Designing a minibinder against an ArsR family regulator

Our target was an ArsR family transcriptional regulator from the Rhizobium/Agrobacterium group. The site combined serine-rich helices with neighboring strands and loops, offering a few hydrophobic side chains and two arginines.

Here is the target sequence: MSLSHSRRNQFVRLSSELLDAMANAQRLAILSILIGEEISVGSLSKRIGLSQSALSQHLSRLRSAGLVVTRRDAQTIYYRCEDSGVKQLVATLSELFPSKTPPASFGV

And here is the starting minibinder, 74 residues long: SIEELIDKYIDEVVEFLKKRGFKISDFDDDDEVLFDAFDYIVYVLIEEIGTEFDESEMEYIYSLFIEKLKERLQ

Every structure and outcome I describe was computed, and none was measured in an assay.

At the start, the binder's second helix supplied most of the interface. Each variant was built on the best design so far, the current lead, and compared with it.

We began in that helix with E32L/D39Y. Binder Glu32 had rested against target Gly42 and Lys46, while Asp39 touched target Val41 and hydrogen-bonded to Tyr79. With these replacements, the binder was expected to bind far less tightly. No reliable pose emerged, so crowding by the tyrosine is only a guess.

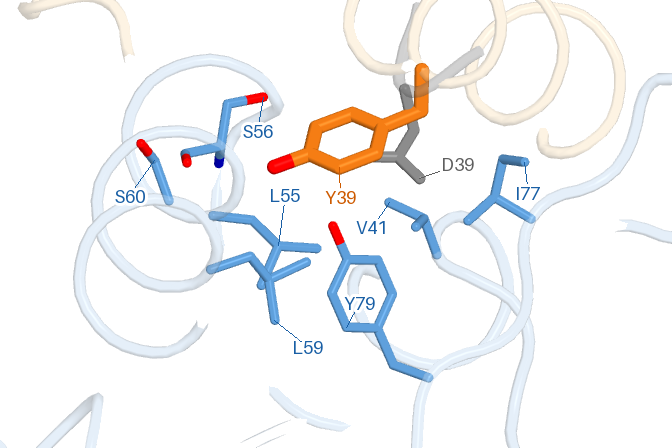
D39Y, with the old side chain gray, the new one orange, and target residues including Val41 and Tyr79 blue. Throughout, dashed lines are the polar contacts of just the one model drawn; the discussion ignores those that don't recur across predictions.

D36E/D39S changed Asp39 again, along with binder Asp36, which had hydrogen-bonded to target Ser40 and the Gly42 backbone. Per the model, binding moved sharply downward. The binder could not be placed with confidence, though a longer side chain at 36 might have spoiled those bonds.

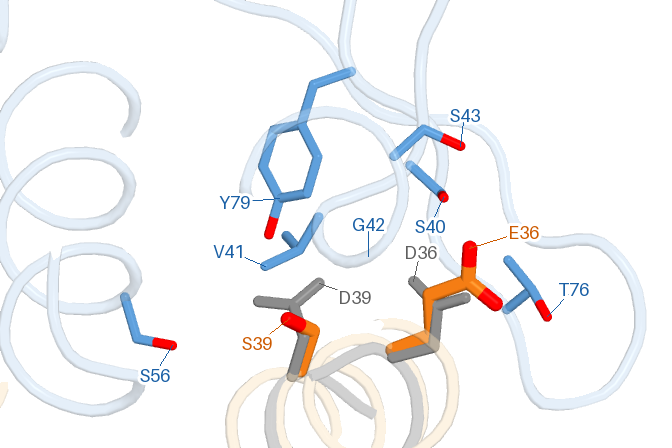
D36E/D39S laid onto the earlier design's pose, near target Ser40, Gly42 and Tyr79.

D36Y/M58N replaced the same Asp36 and third-helix Met58, which had lain against target Ser53 and Ser56. This variant's predicted grip was far looser. Again there was no trustworthy pose to explain why, and the starting design remained the current lead.

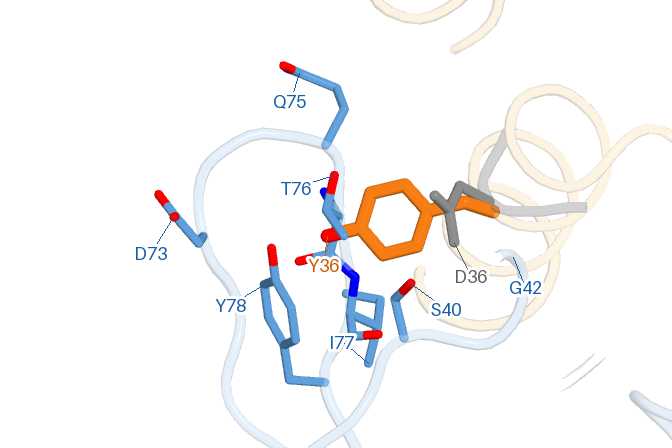
D36Y laid onto the earlier design's pose, near target Ser40 and Gly42.

D29E/Y43M changed loop residue Asp29, which had no lasting target contact, and second-helix Tyr43, which touched target Thr70 and Ile77. The pair strengthened the modelled interaction and was carried forward. Glu29 stayed uninvolved, while Met43 met target Arg63 and Ile77. Target Arg72 traded a hydrogen bond with binder Tyr40 for a salt bridge with binder Glu47. Perhaps the flexible methionine allowed that rearrangement, though neither replacement was tried alone.

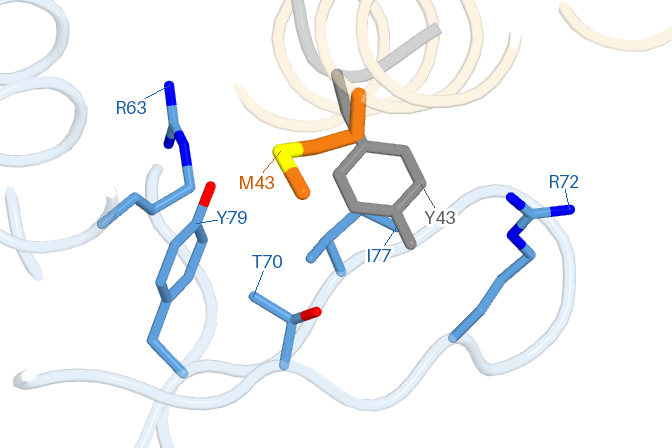
Y43M among target Arg63, Thr70, Arg72 and Ile77.

Next came I46E/E52Q. Second-helix Ile46 had only grazed target Arg63, while the binder's loop residue Glu52 formed a salt bridge with it and hydrogen-bonded to target Ser60. These replacements were predicted to favor binding, and both were kept. Glu46 took over both bonds, and binder Gln52 hydrogen-bonded to target Ser64. Further hydrogen bonds joined binder Asp39 to target Ser56 and, through backbone, binder Glu29 to target Gln52. A helix may hold the charge more steadily than a loop.

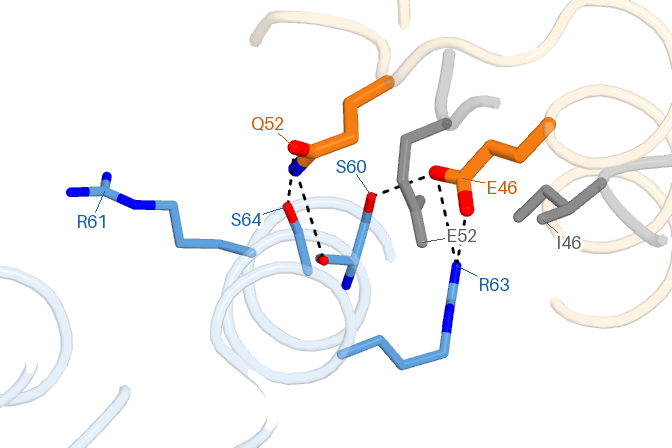
I46E/E52Q beside target Ser60, Arg63 and Ser64.

D30K/Q52E altered two binder loop residues: Asp30, with a backbone hydrogen bond to target Lys46, and Gln52, bonded to target Ser64. The binder was expected to bind about as tightly, so the current lead stayed. Lys30 made no stable contact and Glu52 only brushed the target, suggesting that those bonds mattered little.

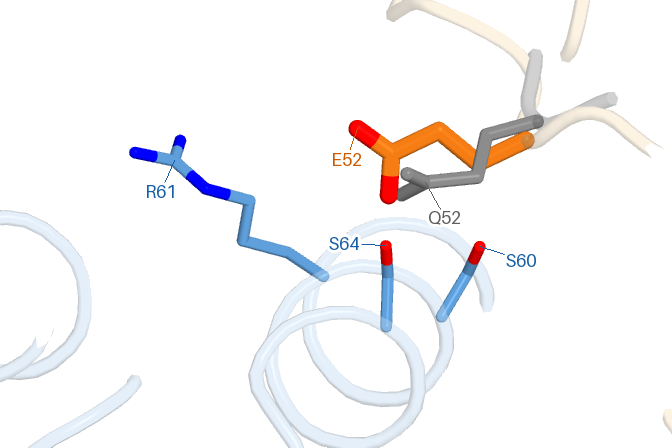
Q52E near target Ser60, Arg61 and Ser64.

E12D/E32W replaced first-helix Glu12, hydrogen-bonded to target Gln75, and Glu32, against target Gly42 and Lys46. Computed binding moved steeply downward. Asp12 still touched Gln75 but lost the bond, and Trp32 kept the same neighbors. Shorter reach, or a bulky ring replacing an acid beside lysine, could be responsible.

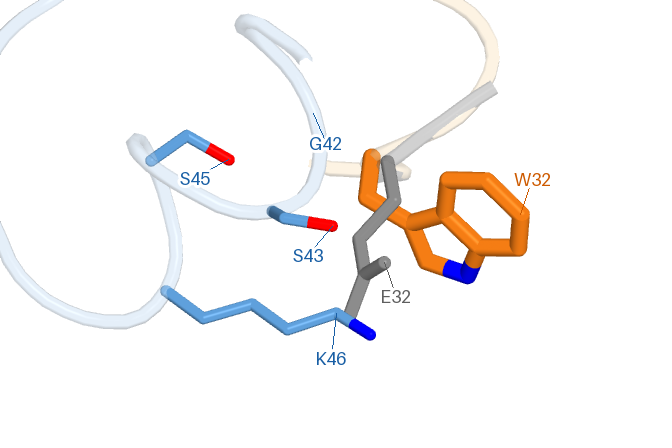
E32W beside target Gly42 and Lys46.

Then came D39A/M58H. Binder Asp39 had hydrogen-bonded to target Ser56 and Tyr79, and Met58 lay along target Ser53, Ser56 and Gln57. This variant's predicted grip was tighter, and it became the current lead. Ala39 touched only target Val41, while His58 kept methionine's neighbors and hydrogen-bonded to Ser56. Binder Asp36 lost its bond to target Ser40. Burying a carboxylate is costly, so the pair may have avoided that cost while still giving Ser56 a partner.

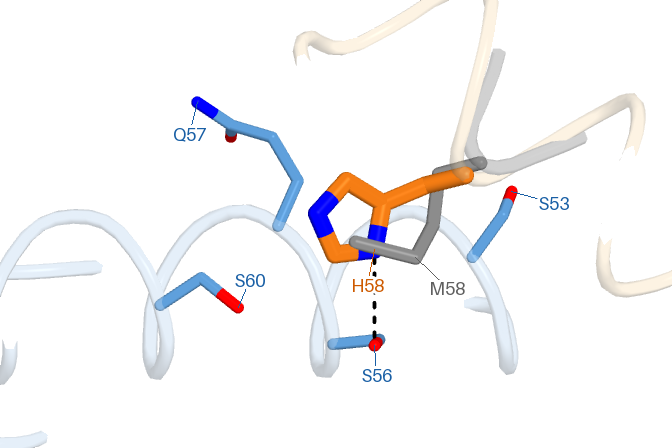
M58H alongside target Ser53, Ser56 and Gln57.

F35L/E46D changed second-helix Phe35, nestled among target Val41, Ser45, Ser51, Gln52 and Leu55, and Glu46, bonded to target Ser60 and Arg63. The pair greatly weakened the modelled interaction. Asp46 retained both bonds, but Leu35 touched only target Gln52, which points toward an underfilled pocket.

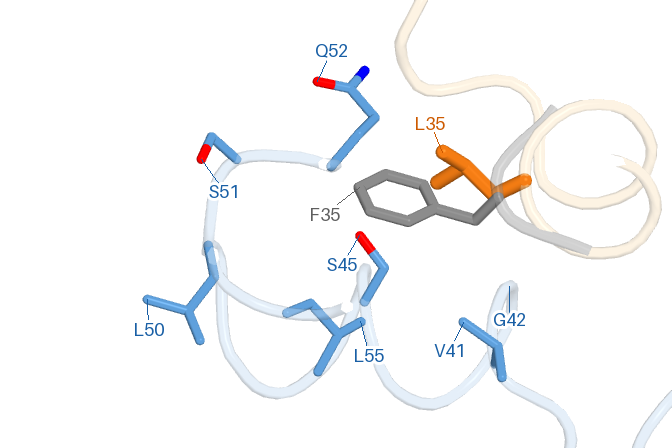
F35L near target Val41, Gln52 and Leu55.

R20Q/F35R replaced that pocket-filling phenylalanine and first-helix Arg20, which skimmed target Thr76. This was predicted to disfavor binding strongly. Gln20 had no persistent contact. Arg35 hydrogen-bonded to the target's Leu50 backbone but missed Val41 and Leu55, probably a poor exchange for hydrophobic packing.

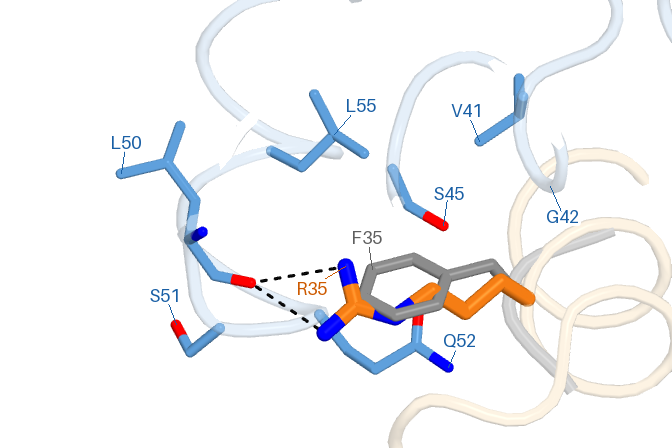
F35R near target Ser45, Leu50 and Gln52.

Y40F/H58F changed second-helix Tyr40, against target Gln75, and His58, bonded to target Ser56. With these replacements, the binder was expected to bind less tightly. Phe40 kept its contact, and Phe58 additionally reached target Ser60 but could not hydrogen-bond. Target Ser56 also lost contact with binder Phe38, so leaving that serine unsatisfied may explain the decline.

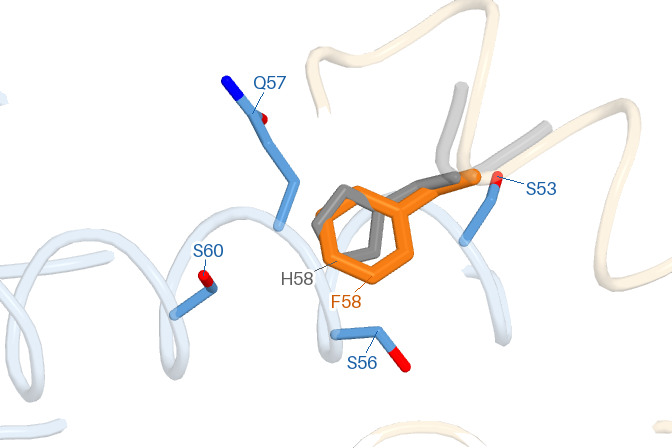
H58F alongside target Ser53, Ser56 and Ser60.

E32K/M43L replaced Glu32, beside target Gly42 and Lys46, and Met43, by now against target Arg63, Thr70, Arg72 and Ile77. Per the model, binding moved neither appreciably up nor down, and neither replacement was kept. Lys32 hydrogen-bonded to target Ser43, while Leu43 retained Arg63 and Ile77. Both positions seemed to allow some latitude, unless opposing effects cancelled.

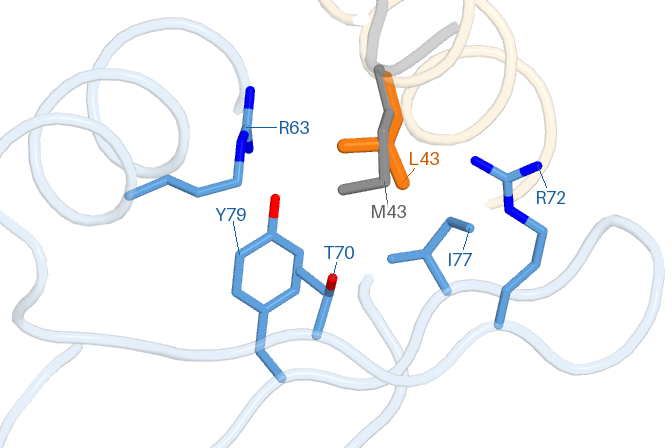
M43L near target Arg63 and Ile77.

F35T/H58Q changed Phe35 in its pocket and His58 along target Ser53, Ser56 and Gln57. This variant's computed grip was much looser. Thr35 missed target Ser45, Ser51 and Leu55, and Gln58 kept the Ser56 hydrogen bond without the surrounding packing. Losing either ring's surface could have hurt.

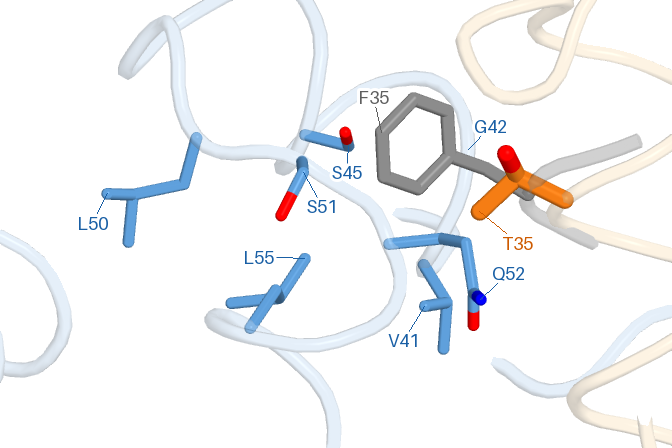
F35T near target Val41, Gly42 and Gln52.

F35H/V44L paired a replacement in the same pocket with one at second-helix Val44, at the fringe of target Arg72. Together they weakened the predicted interaction. Leu44 remained peripheral, while His35 hydrogen-bonded to target Gln52 but lost Val41 and Leu55. A polar ring apparently suited this pocket less well.

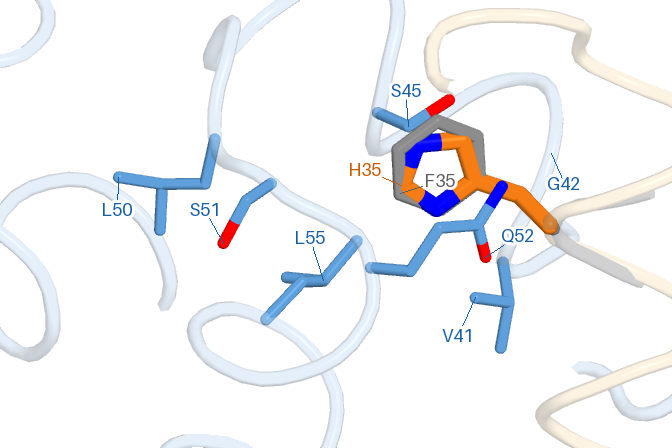
F35H near target Ser45 and Gln52.

F35H/H58Y again replaced the pocket's phenylalanine, together with the histidine bonded to target Ser56. In the model, this heavily disfavored binding. His35 behaved as before, and Tyr58 hydrogen-bonded to target Ser60 instead of Ser56. The larger drop suggests that the choice of serine mattered, or that tyrosine was too bulky.

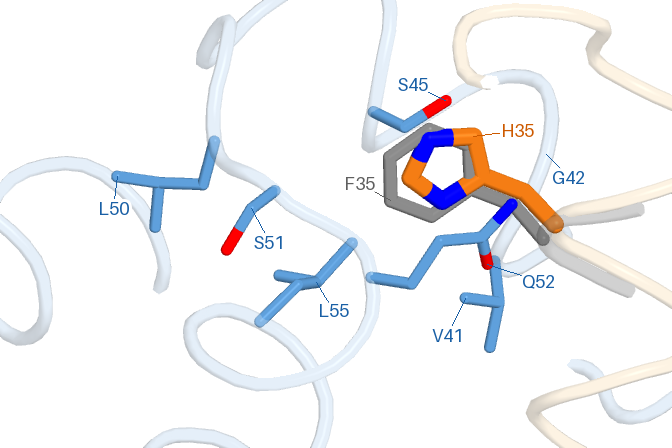
F35H with target Val41, Gln52 and Leu55.

M43S/Q52D changed Met43, spanning target Arg63, Thr70, Arg72 and Ile77, and binder Gln52, resting on target Ser64. The binder was expected to bind less tightly. Asp52 hydrogen-bonded to Ser64, but Ser43 reached only Ile77 and was probably too small to cover that patch.

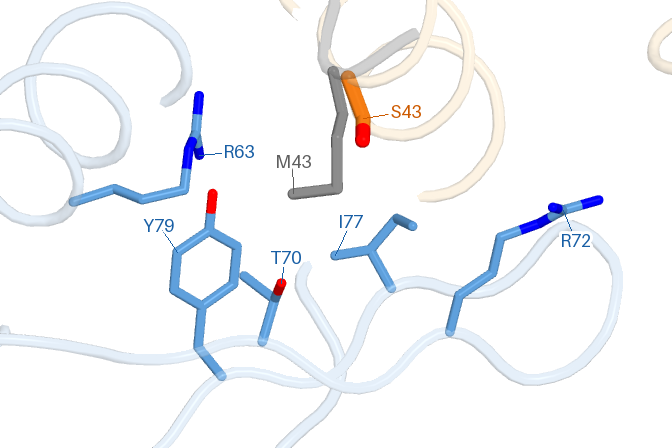
M43S near target Thr70, Arg72 and Ile77.

F35H/H58L returned to the pocket's phenylalanine and the histidine partnering target Ser56. Modelled binding moved far downward. His35 again missed target Val41 and Leu55, while Leu58 preserved histidine's packing without its hydrogen bond, adding to the case that this bond mattered.

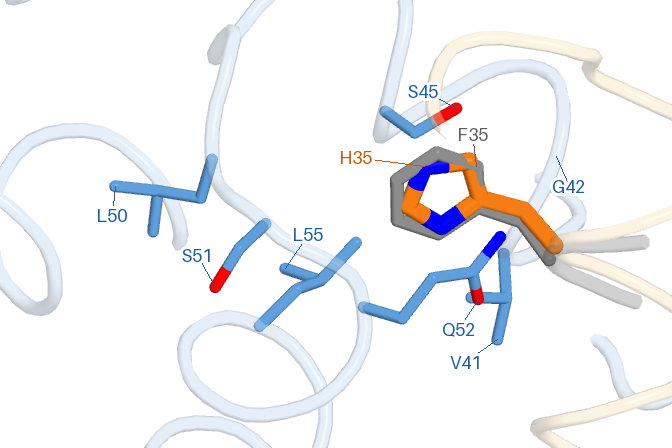
F35H among target Val41, Ser45 and Leu55.

F35M/D36N replaced Phe35 in the pocket and neighboring Asp36, bonded to the target's Gly42 backbone. This variant's predicted grip was looser. Met35 retained target Val41 and Leu55 but lost Ser45 and Ser51, while Asn36 added hydrogen bonds to target Ser40 and the Val41 backbone. Those bonds apparently could not make up for losing the ring, the charge, or both.

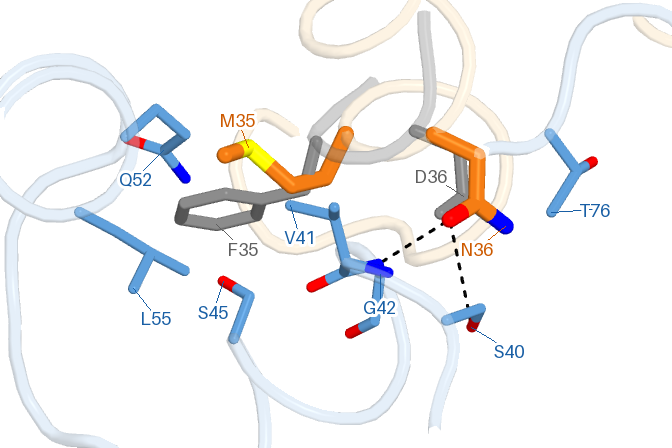
F35M/D36N near target Ser40, Val41, Gly42 and Leu55.

F35L/M43Q changed the pocket's Phe35 and the Met43 lying across the target's strands. The pair severely weakened the computed interaction. Leu35 touched only target Gly42 and Gln52, while Gln43 hydrogen-bonded to target Thr70 but lost both arginines. Reduced packing at either position is a likely cause.

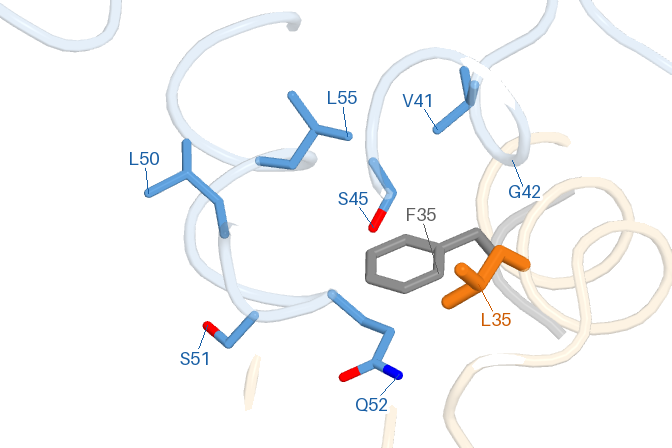
F35L beside target Gly42, Gln52 and Leu55.

The best design overall therefore carried D29E/D39A/Y43M/I46E/E52Q/M58H. It had a confidently modelled interface and was predicted to bind far better than the start.

Here is its sequence: SIEELIDKYIDEVVEFLKKRGFKISDFDEDDEVLFDAFAYIVMVLEEEIGTQFDESEHEYIYSLFIEKLKERLQ

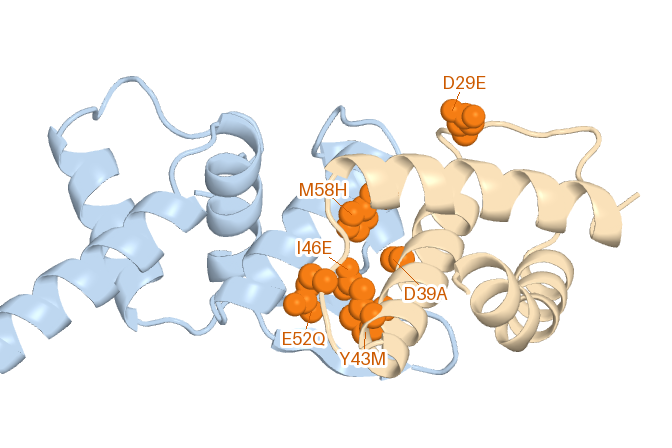
The whole final complex, with the target pale blue, the binder pale orange, and side chains differing from the start as orange spheres.

So what does this target want? The predictions favor phenylalanine at binder position 35, reaching target Val41 and Leu55, and histidine at 58, both packing against and hydrogen-bonding to target Ser56. Alongside that histidine, they favor a small alanine at binder position 39. They also favor aspartate at 36 against the target's Gly42 backbone, methionine or leucine at 43 over target Ile77, and acids at 46 and 47 facing target Arg63 and Arg72. The binder's loop positions 30 and 52 seemed more forgiving.

Because replacements always came in pairs, these individual preferences remain inferences. Within that limit, the predictions argue against enlarging binder positions 36 or 39, making 43 small or polar, giving up the bond to target Ser56, or trading the packing of binder Phe35 for an extra hydrogen bond.